The target is a DUF86 domain-containing protein from Eubacteriales.

Target sequence: MPRIEDSERDINIISHILDYCRDIETTHAEFSRSKEKFFLTRTYQNAVGMCVLQIGELVKHLSPAFTKAHPSIDWRSAARARDIYAHHYGRMDFEIAWETATTVIDELTAFCEEYLS

Starting nanobody, numbered sequentially rather than by an antibody scheme: QVKLEESGGGLVQAGGSLRLSCAASERIFSDSSVAWFRQAPGAEREFVAVIFWNGGKTYYADSVKGRFTISRDNAKVTVYLQMNNLKREDTAVYFCAVQREGNQALGPEDMDYWGQGTQVTVSS

The two are predicted to dock like this:
Amino acid sequence: MPRIEDSERDINIISHILDYCRDIETTHAEFSRSKEKFFLTRTYQNAVGMCVLQIGELVKHLSPAFTKAHPSIDWRSAARARDIYAHHYGRMDFEIAWETATTVIDELTAFCEEYLS
Amino acid sequence: QVKLEESGGGLVQAGGSLRLSCAASERIFSDSSVAWFRQAPGAEREFVAVIFWNGGKTYYADSVKGRFTISRDNAKVTVYLQMNNLKREDTAVYFCAVQREGNQALGPEDMDYWGQGTQVTVSS
């Protein structure tokens, strides 16, 4: 069984992850969830990218017991999602970035909402 | 400094085809992208298509997907836009543009060099 301190920390982390997921959903709504607008608009990319970076950092702090208990989410991929939006090669793979911002975030949002309910 | 020259515009009937060319004065290096934009009278420039020089990956605006094809000839430092099944709403001045490495988005404000444009007019 997880320690009480780890369980309370994991709950808090999941709550913050959900906040960023909902910020991404709000951003999508502002741009009509348009893939075309996403790759054309720097502010759309930046708003989503900041949220994805923060989610990735938060995931790294989840306890190993938590991530092992919830294998429906690929936590390692979620933690590495920031690399998609990082500028270390001067470009972004738009297809992967869009999949992360839509499909992956939708799955993570559903998980966080269920977990916290 | 890159100079871009578009050609191939003209008058064409709806349903017809045109091929635009964008010739660059200098070699386009890796991590650069070349895009086509268009601007109808009274409208803002809108994205049409892009090709990334390294790897040749392409993206298209939804309004032209399936009808337009962007391609390149590395030896001639030239990018082409094959436009098929042209419609009245495709009438515009078409511009090629180059984005050098280090840029993330593909909007008009994100492009580093622009051509002068070539007019495409689609009649019914």

Nothing here is measured: structures and binding effects alike are computational predictions.

If we introduce L106->Y in round one, we see tighter predicted binding. In the binder's CDR3 loop, leucine lies against target F39 and F94 and makes a backbone-to-backbone hydrogen bond with F39. Tyrosine keeps the F39 contacts and lets go of F94. Meanwhile, binder F52 meets target F39 and binder W53 meets target R91, so the benefit may be indirect. This design becomes the incumbent, the best so far and the base for further edits.

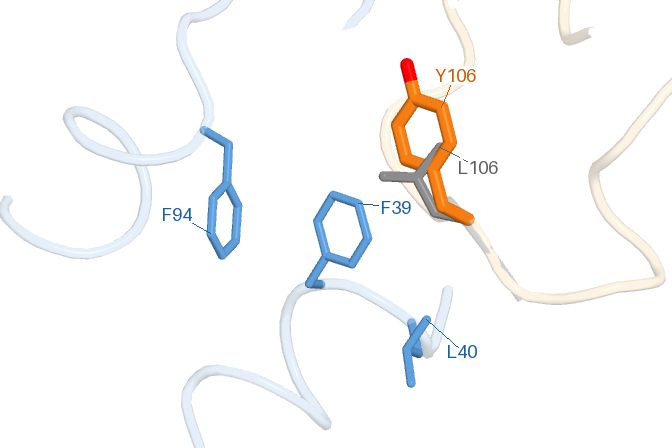
L106->Y beside target F39, L40 and F94, with the old side chain gray, the new one orange and target residues blue. These views use one predicted model apiece and draw its polar contacts as dashes; the discussion ignores those that don't recur across predictions.

Under round two's G102->W, Y106->R, G107->R and D110->H, predicted affinity drops sharply. In the incumbent, G107 hydrogen-bonds to target L40, backbone to backbone, and D110 forms a salt bridge with target R42. The variant cannot be placed reliably, so its contacts are unknown. Adding arginines and removing an acid near that positive target residue may be unfavorable.

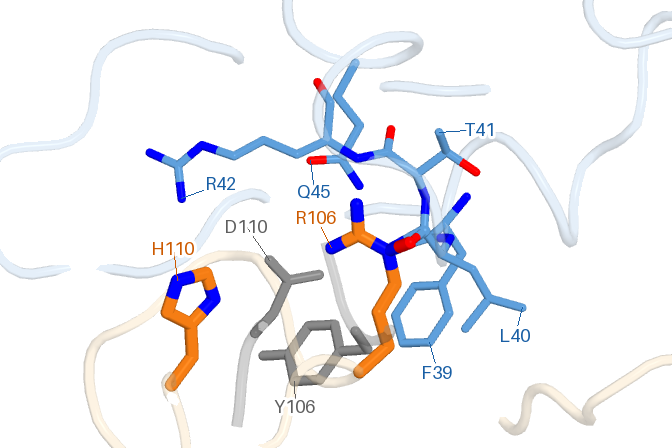
Y106->R and D110->H near target F39, L40 and R42.

In round three, D110->Y is expected to leave binding about as it is. The salt bridge to target R42 gives way to packing against that arginine and a hydrogen bond to its backbone, apparently an even trade. The incumbent stays.

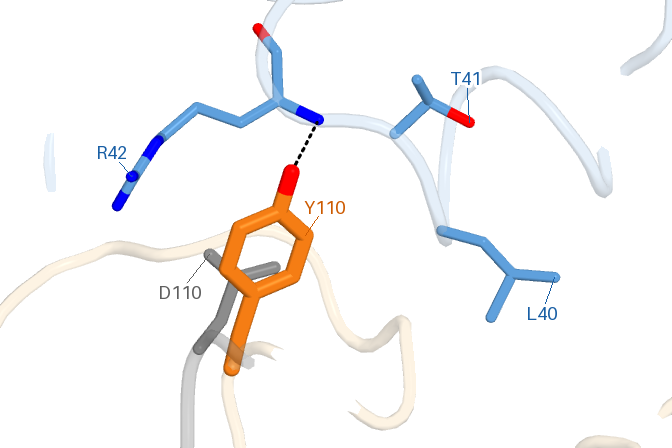
D110->Y beside target L40, T41 and R42.

Compared with the incumbent, round four's binder, carrying F52->L, K57->N, Y106->F and G107->Y, shows a large loss of predicted affinity. No trustworthy pose emerges. Asparagine lacks the charge behind K57's salt bridge to target D93, and tyrosine may not fit where glycine approaches target L40, but neither edit is tested alone.

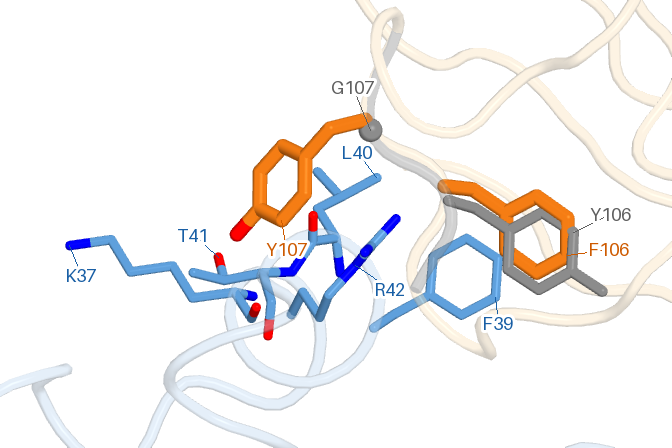
G107->Y and Y106->F, laid onto the earlier design's pose, near target F39, L40 and T41.

Under S33->G, Y59->F, Y106->W and D110->Y in round five, the modelled interface becomes much stronger. In CDR2, Y59 rests against target F39 and F94; without the hydroxyl, F59 sits against target K35, E36 and F39, perhaps a better fit to that helix. W106 retains the packing and backbone bond with target F39, Y110 engages target R42 as in round three, and position 33 has no steady contact before or after.

Target R91 gains hydrogen bonds from binder S32 and the N103 backbone. Binder F52 leaves target F39 to pack against R91 in place of binder W53, and binder A105 loses a backbone bond to target Q45. No single edit can take the credit, and all four pass into the new incumbent.

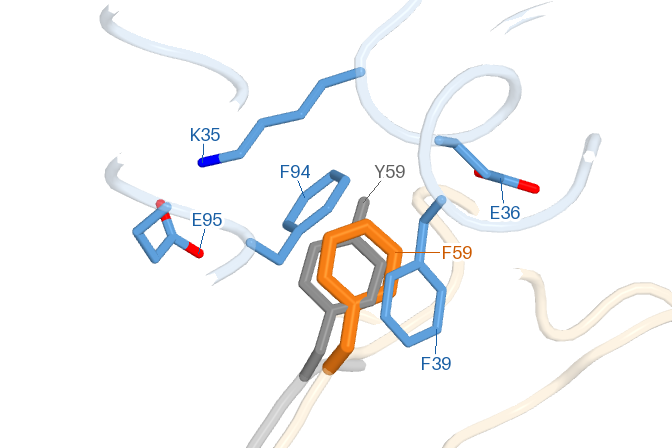
Y59->F among target K35, E36, F39, F94 and E95.

In round six, our calculations indicate that S32->T is roughly neutral toward complex formation. Both side chains offer a hydroxyl from CDR1, and both residues hydrogen-bond to target R91. The extra methyl seems to add little, so serine stays.

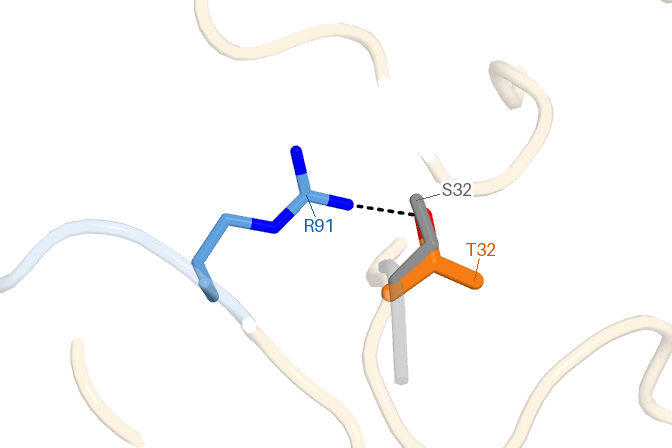
S32->T beside target R91.

If we introduce F59->L, N103->S, A105->S and Y110->E in round seven, we see far looser predicted binding. Leucine keeps target F39 but loses K35 and E36, and the hydrogen bonds from binder positions 32 and 103 to target R91 disappear. S105 packs much as alanine does. E110 makes a salt bridge to target R42, though binder R100 now brings a like charge close. The restored bridge apparently cannot offset the losses.

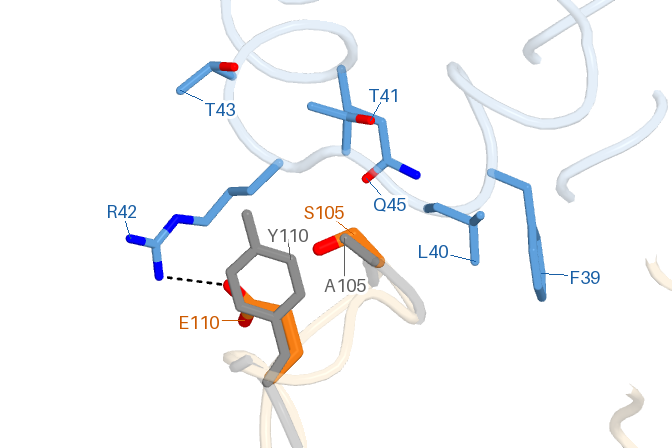
A105->S and Y110->E around target T41, R42 and Q45.

Under S32->L, K57->L, F59->Q and Y110->F in round eight, computed affinity moves steeply downward. The leucines give up the hydrogen bond to target R91 and the salt bridge to target D93. F110 still touches target R42 but has no hydroxyl to bond with its backbone. Q59 trades packing on target K35 and E36 for a hydrogen bond to target E95. Stripping polar partners from this charged surface plausibly contributes.

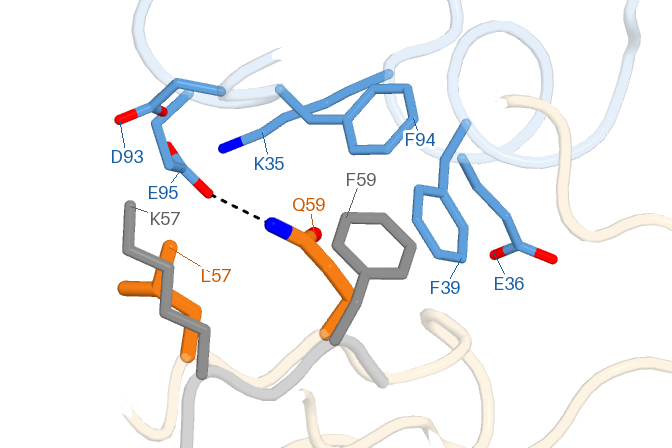
F59->Q and K57->L near target F39, D93 and E95.

In round nine, V50->F is expected to weaken binding. Either residue packs against target F39, but with phenylalanine, binder S32 and Q104 lose their hydrogen bonds to target R91 and the M92 backbone, respectively. The larger ring may nudge the binder out of position.

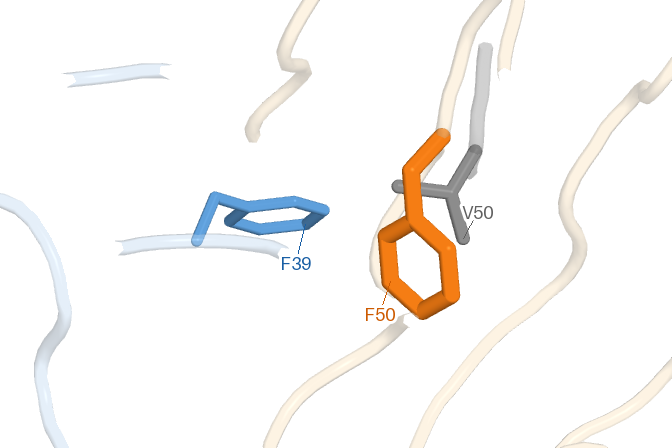
V50->F beside target F39.

Against the incumbent, round ten's binder, with D31->S, S32->Q, N103->Y and G107->L, shows a large loss of predicted affinity. D31 only grazes target R91, whereas S32 and N103 hydrogen-bond to it. The variant's placement is too uncertain to show what replaces those contacts, though G107 is again among the residues changed.

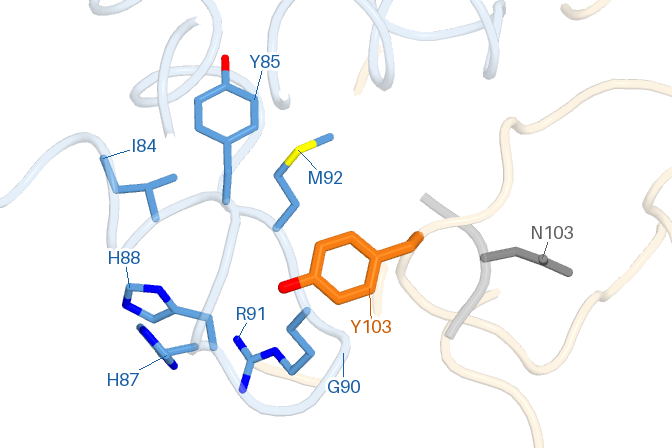
N103->Y near target H87, G90, R91 and M92.

Under S32->K, F59->Y, G107->V and Y110->Q in round eleven, the predicted interface becomes much weaker. Again there is no dependable structure to inspect. Lysine could repel target R91, and branched valine could crowd the backbone bond to target L40.

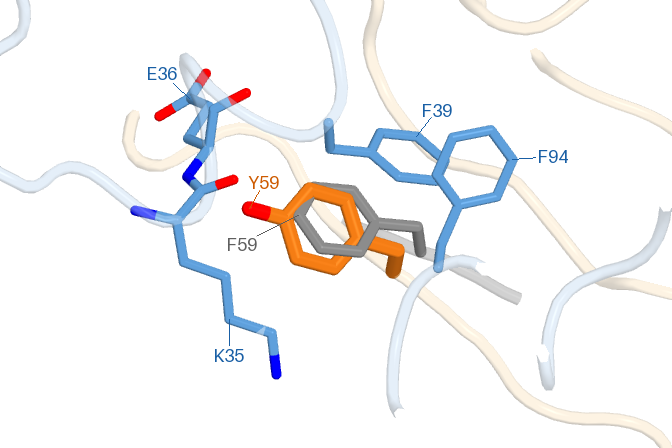
F59->Y among target K35, E36, F39 and F94.

In round twelve, our calculations indicate that G33->S, F52->L, E109->K and Y110->D strongly disfavor complex formation. In the incumbent, F52 and Y110 lay their rings against target R91 and R42, while G33 and E109 make no lasting contact. Losing both rings may matter, but aspartate at 110 is tolerated earlier, and without a credible pose the cause stays open.

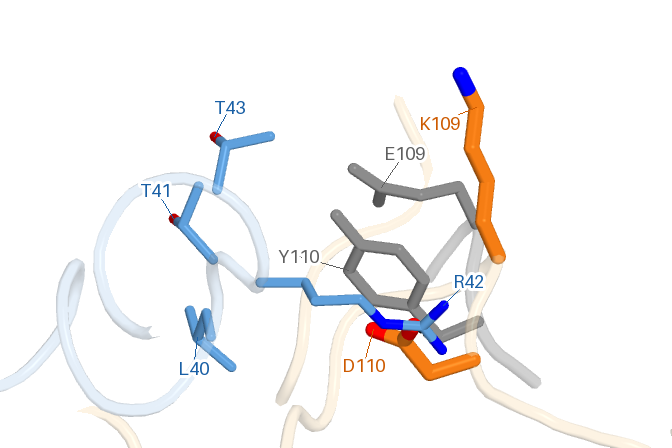
Y110->D and E109->K near target T41, R42 and T43.

If we introduce V50->T, K57->H, A105->L and Y110->V in round thirteen, predicted binding is far looser. The binder shifts on the target. T50 still touches target F39, but H57 packs against target E95 instead of pairing with D93. L105 contacts target R42 and Q45 rather than T41 and R42, while V110 loses hold of that arginine. The hydrogen bonds to target R91 also go, suggesting disruption across the interface.

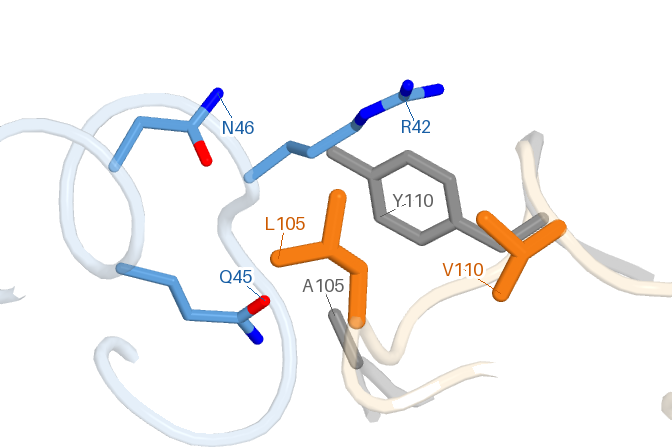
A105->L and Y110->V near target R42, Q45 and N46, with the old binder laid onto the new pose.

Under F59->R, N103->Q, Q104->T and A105->Y in round fourteen, predicted affinity moves downward. R59 gains a salt bridge to target E95 but sits near the target's positive K35. T104 swaps bonds to the target backbone at G90 and M92 for bonds to Q45 and H87, and Y105 leans on target R42 and Q45. The hydrogen bonds and packing at target R91 are lost, as is the bridge to target D93, which may outweigh the gains.

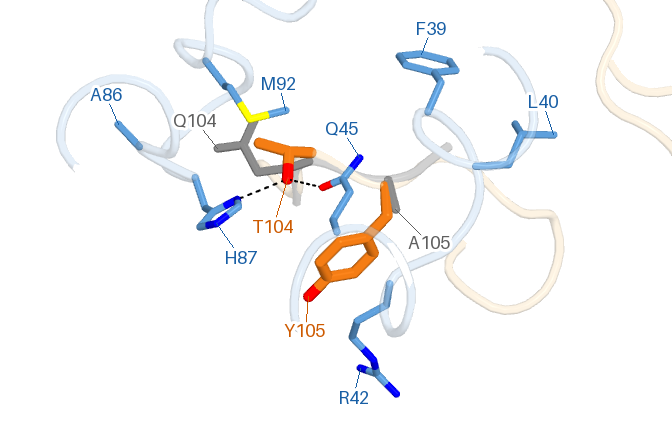
Q104->T and A105->Y near target R42, Q45, H87 and M92.

In round fifteen, D31->Y, F52->N, F59->K and N103->D are expected to weaken binding greatly. The incumbent's F52 and F59 provide aromatic packing against target R91 and the helix bearing target F39. Polar replacements may forfeit it, and lysine could repel target K35, but no reliable pose is available to check.

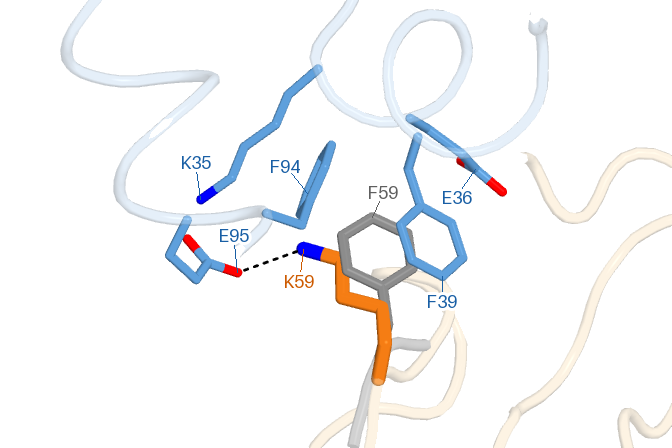
F59->K among target K35, E36, F39 and E95.

The best design overall is the round five incumbent, predicted to bind far better than the start. Its net edits are S33->G, Y59->F, L106->W and D110->Y.

Final sequence: QVKLEESGGGLVQAGGSLRLSCAASERIFSDSGVAWFRQAPGAEREFVAVIFWNGGKTFYADSVKGRFTISRDNAKVTVYLQMNNLKREDTAVYFCAVQREGNQAWGPEYMDYWGQGTQVTVSS

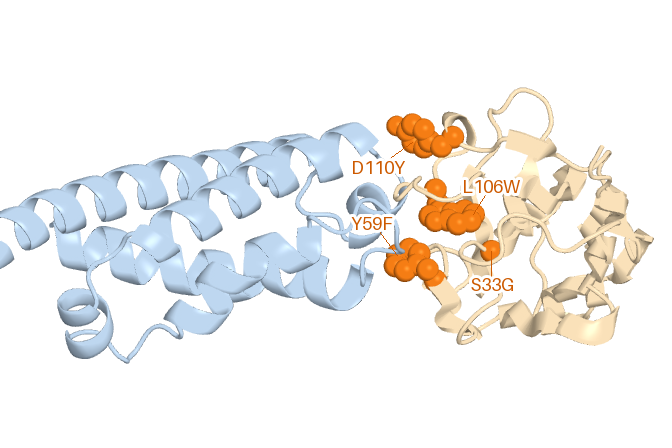
The final complex, with the target pale blue, the binder pale orange and side chains that differ from the start as orange spheres.

For this target, the predictions favor a hydrophobic cluster around its F39, built from binder F47, V50, F59 and W106. Aromatic side chains suit 59 and 106, while 50 does better as valine than as phenylalanine. The backbones of binder 106 and 107 bond to target F39 and L40, and glycine looks safest at 107.

Around that core, the predictions favor partners for the target's charged residues: lysine at 57 for target D93, and a small hydroxyl at 32, phenylalanine at 52 and the N103 backbone for target R91. Target R42 pairs with binder A105 and with either tyrosine or aspartate at 110.

They argue against bulk at 50 and against trading away those polar contacts. Every variant replacing binder G107 or F52 also lacks a reliable pose, so both are best left alone, although neither is edited in isolation.